The target is a maltose O-acetyltransferase domain protein from Selenomonadaceae: MKMDRSVFIYMGVYLYPPTFHGISIGKNTAINRNVILDWRDDVYIGNNVNISAEAAIYTGGHRINSTDFAYYSAPVRIEDRVWIGTRAMIMPGVTIGEGAVILPGAVVTQSVPPFSLVGGVPGKVIGTRQKDLTYDLTYRGWFL

The starting design is a 64-residue minibinder: EFSPQAADILLQMFDKFLSYKSKKELKKALKEALKKAKKSGLSDKEKREIKQFAKDLLEEVENQ

Folding the sequences together gives this model.
């Protein structure tokens, strides 16, 4: 497990046992209360990410249509400056592109482009953020 | 399903969150976004999502 000292993890964060390898959490990232982090495969969380309360990151599951109900795992990547809303769910194998905003309660089953706004069940791109050229180092609490 | 109007309100809320200069300014901007949503003929689901997003942004500010 690799985690910067500036990472802030709130009470009640559930780490899905029994494995602990393959997780990386970048600088100034906040993981709020009661978040589930499923480490059955690699989890990468970048810098300046916010994961709101009761959200869940899943890297494992079972294949329903396999002959043996086979367990599978696939990594999850959450790039820099992503916002994941309250009770949102990120499914195995998903990459959330830099600067994306996942609305509360969204269930993200497919990778999300950078700077997109995603909502609903299943999650759909419903808008695109304007990349602000003056954004990069304006110090606000969220980025610090 | 989210309408373009709802998406626009949500994007403006997030842009304000990234640019506010005081908690008071942000709270005022979020209240105005909620008022706009109420008047815009959005579905009850869309209004609830906008309200929850405002709550999420305010909670992050309180953690600073």
């Amino acid at each position: 497990m690799k985690m910067d000292r500036s990472v802030f993890i709130y009470m009640g964060v559930y780490l899905y046992p029994p494995t602990f390898h393959g997780i990386s959490i970048g600088k100034n990232t906040a993981i709020n209360r009661n978040v589930i982090l499923d480490w059955r495969d690699d989890v990468y969380i970048g810098n300046n990410v916010n994961i709101s309360a009761e959200a869940a990151i899943y890297t494992g599951g079972h294949r329903i249509n396999s002959t043996d109900f086979a367990y599978y795992s696939a990594p999850v990547r959450i790039e820099d400056r992503v916002w994941i809303g309250t009770r949102a769910m990120i499914m195995p194998g998903v990459t959330i592109g830099e600067g994306a905003v996942i609305l509360p309660g969204a269930v993200v089953t497919q990778s999300v482009p950078p700077f997109s706004l995603v909502g609903g069940v299943p999650g759909k791109v419903i808008g695109t953020r304007q990349k602000d050229l003056t954004y990069d180092l304006t110090y606000r609490g969220w980025f610090l | 399903e989210f309408s373009p109007q709802a998406a626009d309100i949500l994007l403006q809320m997030f842009d304000k969150f990234l640019s506010y200069k005081s908690k008071k300014e942000l709270k005022k901007a979020l209240k105005e976004a909620l008022k706009k949503a109420k008047k815009s003929g959005l579905s009850d689901k869309e209004k609830r999502e906008i309200k929850q997003f405002a709550k999420d942004l305010l909670e992050e500010v309180e953690n600073q």

All structures and binding changes here reflect how a computer model pictures and rates each variant's interface, and none is measured.

What does p.Glu49Met + p.Asp56Ser, in the binder's third helix, do to the starting design?

The modelled interaction gets stronger, and this mutant becomes the running best, on which further mutations are made. Glu49 only grazes target Pro104, whereas Met49 rests against the hydrophobic target Leu103. Ser56 keeps a hydrogen bond to target Thr86 but gives up the aspartate's contacts with that residue's backbone and with Pro104. Elsewhere, binder Glu60 gains a hydrogen bond to target Asn32, while binder Ala7, Phe17 and Glu59 lose touch with target Ile126, Trp142 and Arg33, respectively. The new nonpolar packing may help, but neither mutation can be credited alone.

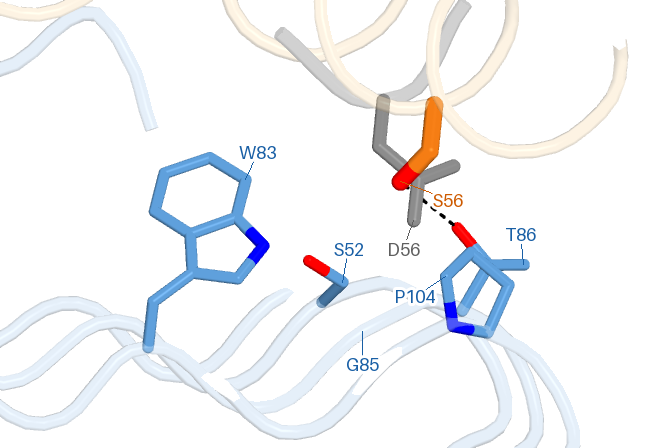
Close-up of p.Asp56Ser, with the old side chain in gray, the new one in orange, and target residues including Trp83, Thr86 and Pro104 in blue. The close-ups each come from a single predicted structure, whose polar contacts are dashed; the text goes by what most predictions agree on, which may be fewer bonds.

How does the binder respond to p.Phe14Lys in its first helix?

Its modelled interaction weakens. The Phe14 ring lies against target Trp83, Val101 and Arg129. Lysine still reaches Trp83 and Val101 and hydrogen-bonds to the target backbone at Arg81 and Gly99, but the binder sits differently. Those polar bonds apparently cannot replace a broad nonpolar ring.

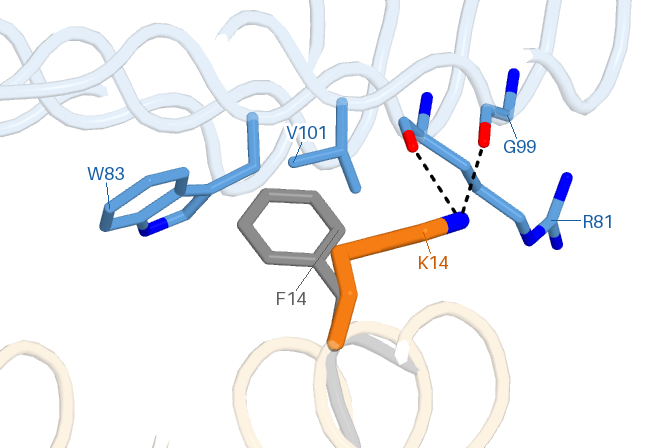
p.Phe14Lys with target Arg81, Trp83, Gly99 and Val101, the old binder overlaid on the new pose.

What about an uncharged side chain there, p.Phe14Gln?

The modelled interaction becomes much weaker. The binder can no longer be placed reliably, so there are no new contacts to read. Taken with the lysine mutant, this suggests that the patch around target Trp83 and Val101 needs a hydrophobic partner, and Phe14 stays.

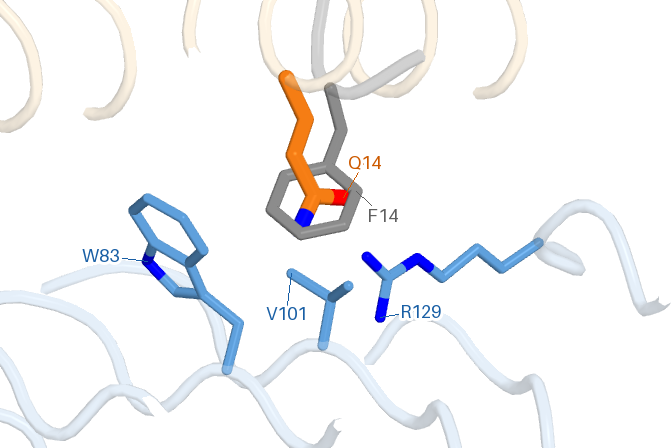
p.Phe14Gln with target Trp83, Val101 and Arg129.

What follows from p.Phe53Lys + p.Glu60Phe in the third helix?

A far weaker modelled interaction follows, with no dependable binding arrangement. In the running best, Phe53 covers target Val101, Leu103 and Pro104, while Glu60 hydrogen-bonds to target Asn32 and Ser52. The mutant offers a charge to the nonpolar patch and a nonpolar ring to the polar one, and either mismatch could be responsible.

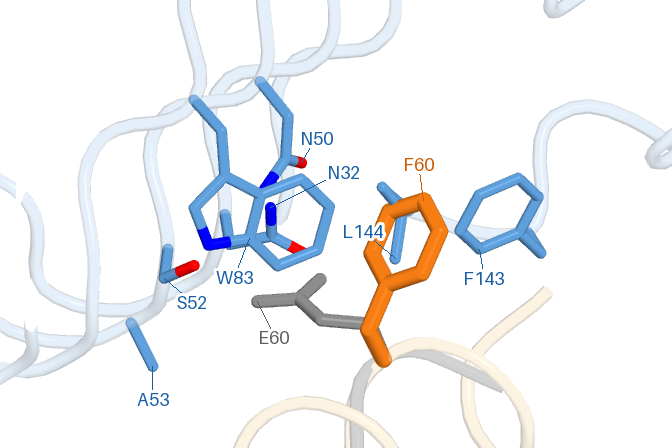
p.Glu60Phe overlaid on the earlier design's pose, near target Asn32, Asn50, Ser52 and Trp83.

How does p.Phe2Pro + p.Glu60Val fare?

This pair greatly weakens the modelled interaction and leaves the binder's placement uncertain. Phe2, in the binder's opening loop, normally leans on target Ile126, and proline is smaller and constrains the backbone. Valine cannot make the side-chain hydrogen bonds of Glu60. Both are plausible costs, and this mutant does not separate them.

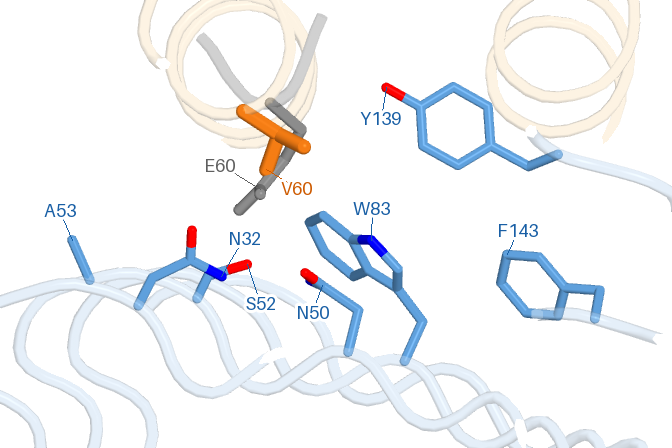
p.Glu60Val with target residues including Asn32, Asn50, Ser52 and Trp83.

What is the effect of p.Leu10Tyr in the first helix?

The modelled interaction weakens sharply. Tyrosine keeps the leucine's contacts with target Leu103 and Leu117 and adds Ile126. However, binder Met49 comes off target Leu103, binder Phe53 leaves target Val101, and binder Ser56 loses its hydrogen bond to target Thr86. The larger ring probably props the third helix away from the target, so a local gain costs contacts elsewhere.

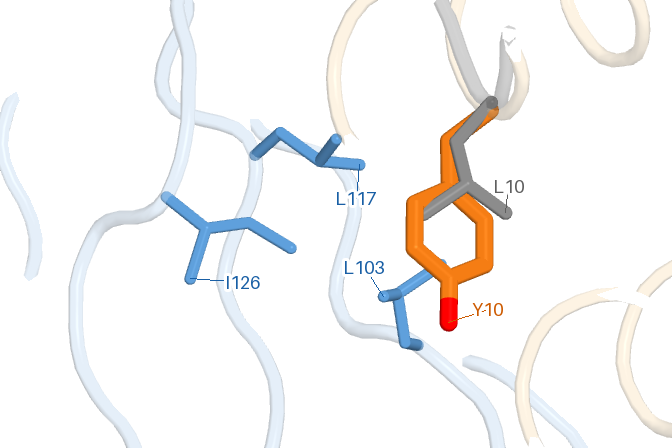
p.Leu10Tyr beside target Leu103, Leu117 and Ile126.

What happens with p.Gln52Val + p.Leu57Val, both in the third helix?

The result is a weaker modelled interaction. Val52 settles against target Pro104, which glutamine only brushes, and Val57 still meets target Trp83 as leucine does. These contacts do not explain the decline, although valine's branching close to the backbone generally suits helices poorly.

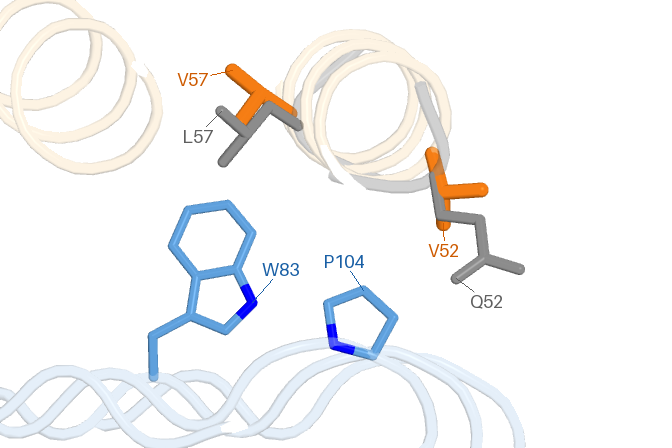
p.Gln52Val + p.Leu57Val with target Trp83 and Pro104.

What does p.Ser19Thr do in the first helix?

It leaves the modelled interaction essentially unchanged. Neither serine nor threonine makes lasting contact with the target, so the extra methyl group seems to have nothing to act on. The running best keeps Ser19.

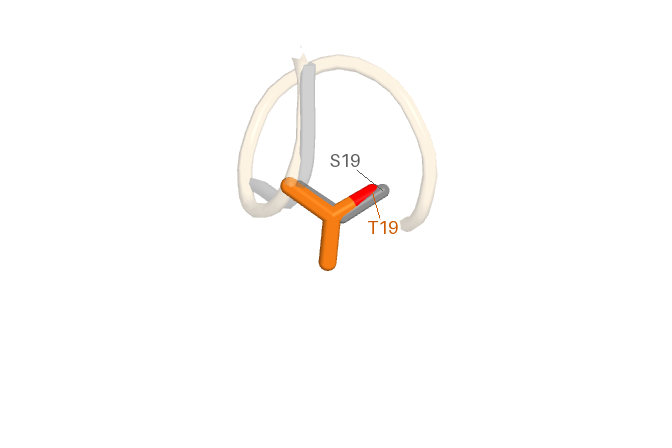
p.Ser19Thr, with no target residue near enough to draw.

How does the design respond to p.Phe2Trp + p.Leu18Trp, in the opening loop and first helix?

The modelled interaction loses strength. Trp2 touches target Ile126 just as phenylalanine does, and Trp18 keeps the leucine's contact with target Tyr135 while adding Leu137. The contacts reveal no clear cause, but they show that reaching more of the target does not guarantee improvement.

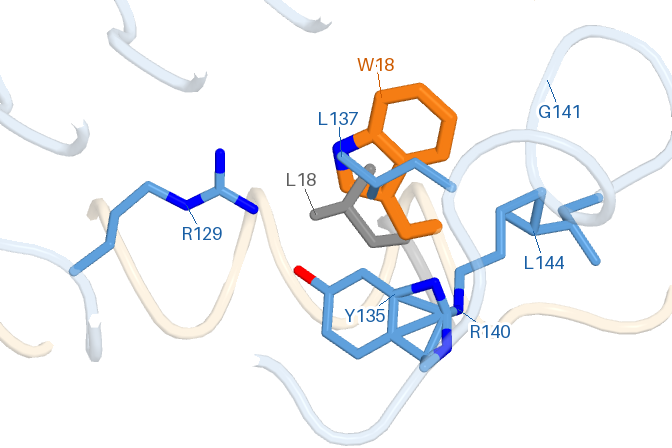
p.Leu18Trp among target residues including Arg129, Tyr135 and Leu137.

What comes of p.Leu18Tyr + p.Phe53Met?

The modelled interaction is much weaker, and no trustworthy complex emerges. Tyrosine replaces the leucine beside target Tyr135, and a flexible methionine replaces the ring spanning target Val101, Leu103 and Pro104. Hydrophobicity alone may be insufficient at binder position 53, though the mutation at position 18 could also be the cause.

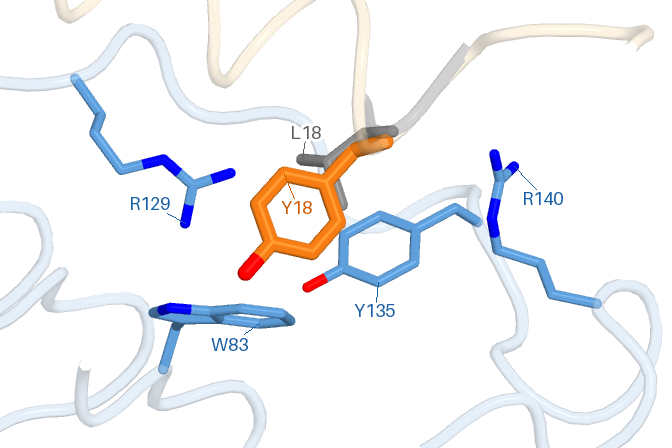
p.Leu18Tyr overlaid on the earlier design's pose, with target Trp83, Arg129, Tyr135 and Arg140.

What about p.Phe17Leu + p.Phe53Tyr, in the first and third helices?

Together they weaken the modelled interaction severely, and the binder finds no convincing position. Leucine removes a ring that lies against target Trp83 and Phe143, while tyrosine brings a hydroxyl to a side chain facing nonpolar target surface. Burying that hydroxyl could be costly, but the effect of replacing Phe53 is again mixed with that of another mutation.

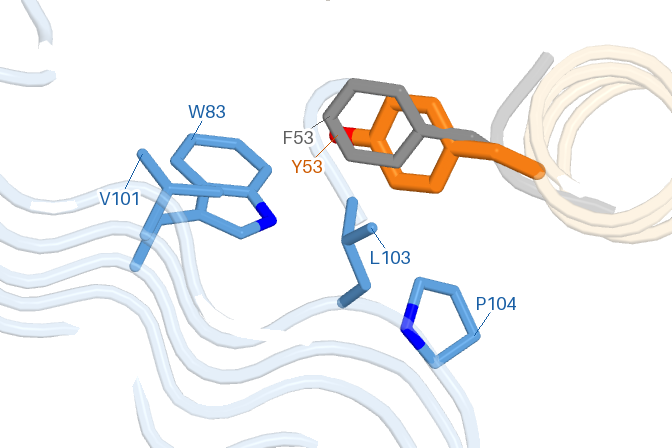
p.Phe53Tyr with target Trp83, Val101, Leu103 and Pro104.

How do the adjacent mutations p.Ser56Thr + p.Leu57Val affect the design?

They make the modelled interaction far weaker. Thr56 presses on target Trp83 in place of the serine's hydrogen bond to target Thr86, and Val57 loses the leucine's hold on Trp83. Binder Phe53 also leaves target Val101, although binder Gln52 gains contact with target Pro104. Neighboring side chains that branch near the backbone may disturb how this helix sits.

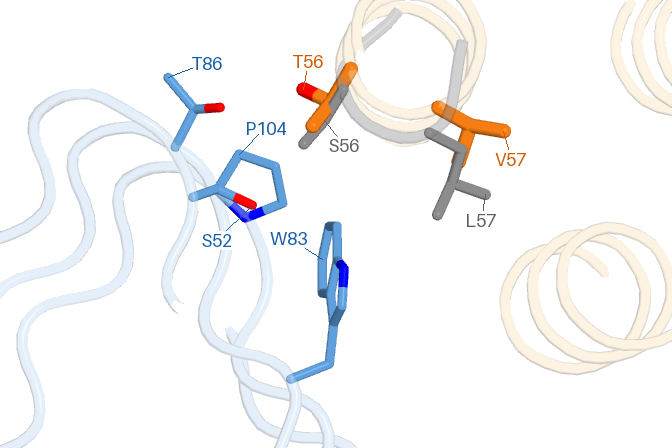
p.Ser56Thr + p.Leu57Val with target Ser52, Trp83, Thr86 and Pro104.

What follows from p.Phe17Tyr + p.Gln52Glu?

The modelled interaction strengthens, and both mutations join the running best. Tyr17 keeps an aromatic ring against target Trp83, though the contact with target Phe143 goes. Where Gln52 only skims target Pro104, Glu52 forms a salt bridge with target Arg87. That charge pairing is a plausible explanation, but its share cannot be separated from the tyrosine's.

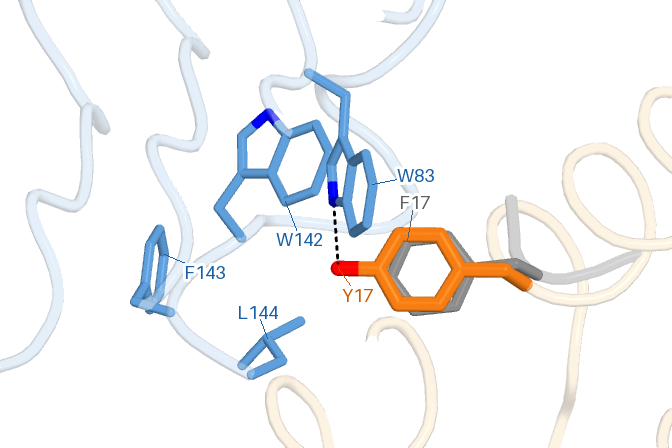
p.Phe17Tyr with target Trp83, Trp142, Phe143 and Leu144.

What happens with p.Glu60Ile + p.Gln64Asn, toward the binder's C terminus?

This mutant has a weaker modelled interaction. Ile60 still touches target Trp83 but loses the glutamate's hydrogen bonds to target Asn32 and Ser52 and its contact with Asn50. Asn64 bonds to target Tyr10, whereas Gln64 has no consistent partner. A bond at the chain's tip probably does not make up for those lost at position 60.

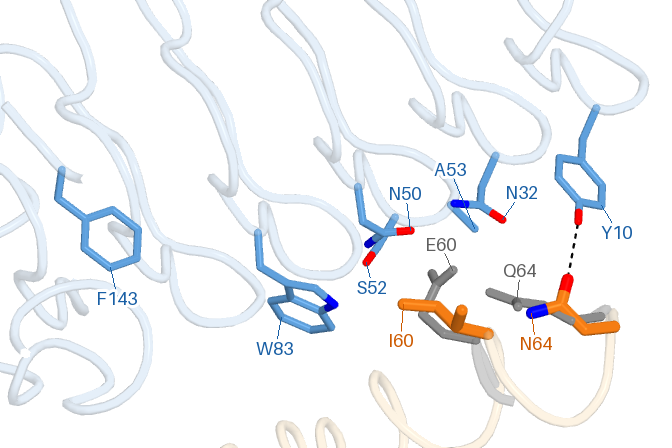
p.Glu60Ile + p.Gln64Asn near target Tyr10, Asn32, Asn50, Ser52 and Trp83.

What is the effect of p.Glu60Asp?

A stronger modelled interaction results, and Asp60 is carried into the running best. Glutamate hydrogen-bonds to target Asn32 and Ser52, while aspartate bonds to target Asn50, Ser52 and Trp83. Binder Ser56 also comes to rest against Trp83. Since the charge is the same and no other residue is mutated, the shorter side chain seems to position its carboxylate better among these hydrogen-bond donors.

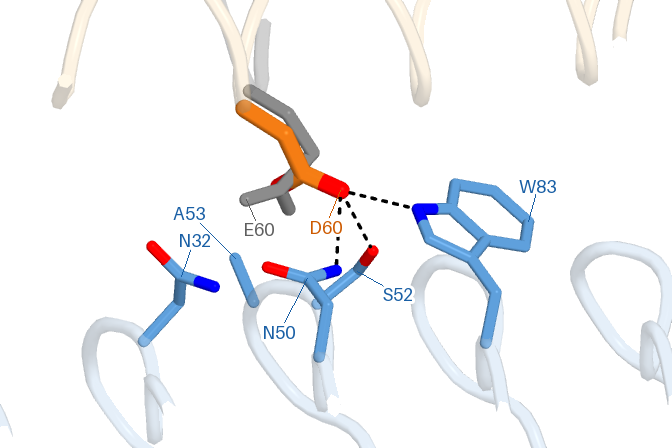
p.Glu60Asp with target Asn32, Asn50, Ser52, Ala53 and Trp83.

How does p.Ser56Gln fare, one helical turn away?

It weakens the modelled interaction greatly. Glutamine keeps contact with target Trp83 and Thr86 and adds a hydrogen bond to target Ser52, but binder Asp60 loses its own bond to that serine. Binder Tyr17 also leaves Trp83, and the salt bridge from binder Glu59 to target Arg33, present again in the running best, breaks. As the threonine mutant also suggests, position 56 appears to have little spare room.

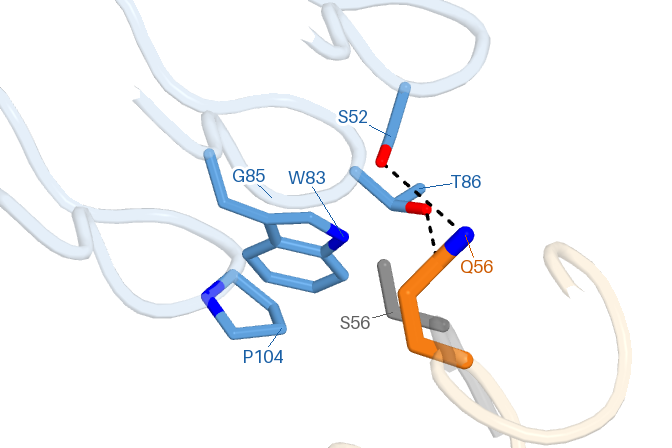
p.Ser56Gln with target Ser52, Trp83, Gly85, Thr86 and Pro104.

What does p.Asp60Ile do on its own?

The modelled interaction ends up far weaker. Isoleucine touches target Asn50 and Trp83 but cannot reproduce the aspartate's hydrogen bonds to them or to target Ser52. With position 60 isolated, this supports the inference that nonpolar packing is a poor substitute for polar bonding here.

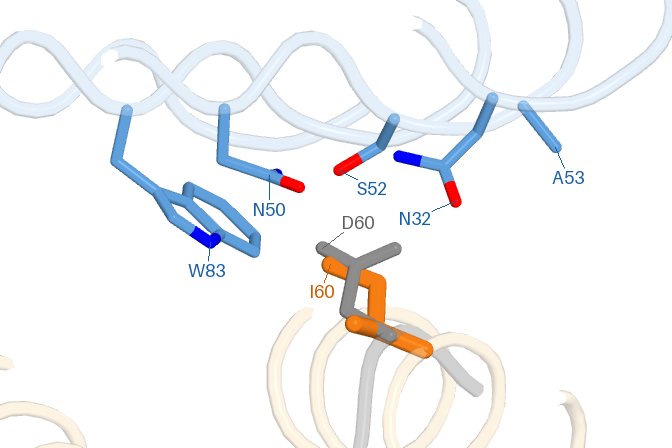
p.Asp60Ile with target Asn32, Asn50, Ser52, Ala53 and Trp83.

What comes of p.Leu10His + p.Met49Arg?

The pair makes the modelled interaction much weaker. His10 still meets target Leu103 and Leu117, but with a more polar side chain, and Arg49 loses the methionine's contact with Leu103 without finding a stable alternative. New contacts from binder Phe2 to target Leu103 and Gly119, and from binder Leu18 to target Tyr135, do not compensate. The surface around Leu103 seems to prefer nonpolar partners, though either mutation could dominate the loss.

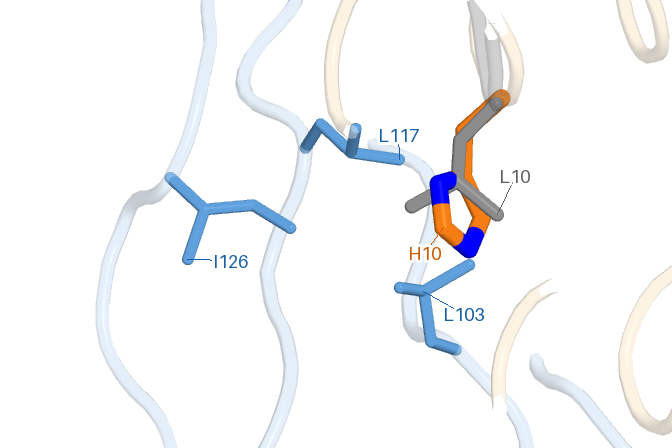
p.Leu10His beside target Leu103, Leu117 and Ile126.

How does the binder respond to p.Phe2Tyr in its opening loop?

The modelled interaction stays about the same. Either ring lies against target Ile126, and the hydroxyl picks up no additional partner. Phe2 is retained.

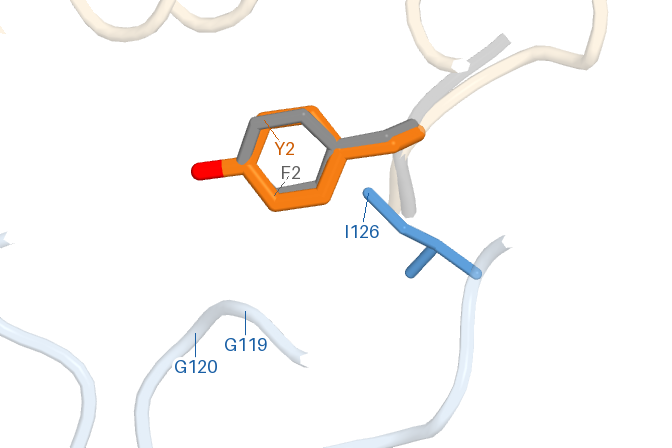
p.Phe2Tyr with target Gly119, Gly120 and Ile126.

The best design overall carries p.Phe17Tyr + p.Glu49Met + p.Gln52Glu + p.Asp56Ser + p.Glu60Asp. Its interface is confidently predicted, and its modelled interaction is far stronger than the starting design's.

Its sequence is: EFSPQAADILLQMFDKYLSYKSKKELKKALKEALKKAKKSGLSDKEKRMIKEFAKSLLEDVENQ

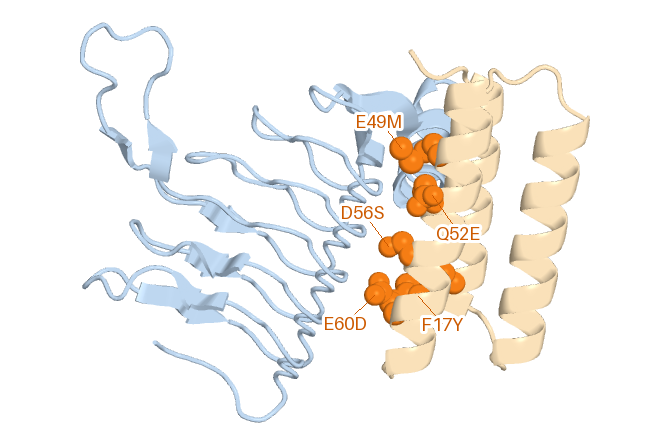
The whole final complex, with the target in pale blue, the binder in pale orange, and side chains that differ from the start as orange spheres.

The predictions favor a binder that covers target Trp83, Val101, Leu103, Pro104 and Leu117 with well-fitted, largely nonpolar side chains. On the binder, that means phenylalanine at positions 14 and 53, leucine at 10 and 57, methionine at 49 and an aromatic ring at 17. The evidence is most direct for Leu10 and Phe14, since the others change only in pairs. At position 2, phenylalanine and tyrosine serve about equally against target Ile126.

Beside this patch, the predictions favor short polar side chains: binder Ser56 for target Thr86, and binder Asp60 for target Asn50, Ser52 and Trp83. Binder Glu59 pairs with target Arg33, and binder Asn63 bonds to target Tyr10 and Asn32. Binder Glu52 belongs to a favorable pair of mutations, though its bridge to target Arg87 is not among the final design's contacts.

The predictions disfavor polar replacements for binder Phe14, a nonpolar residue at position 60, and extra bulk at 10 or 56, where a larger side chain can gain a contact of its own while its neighbors lose theirs.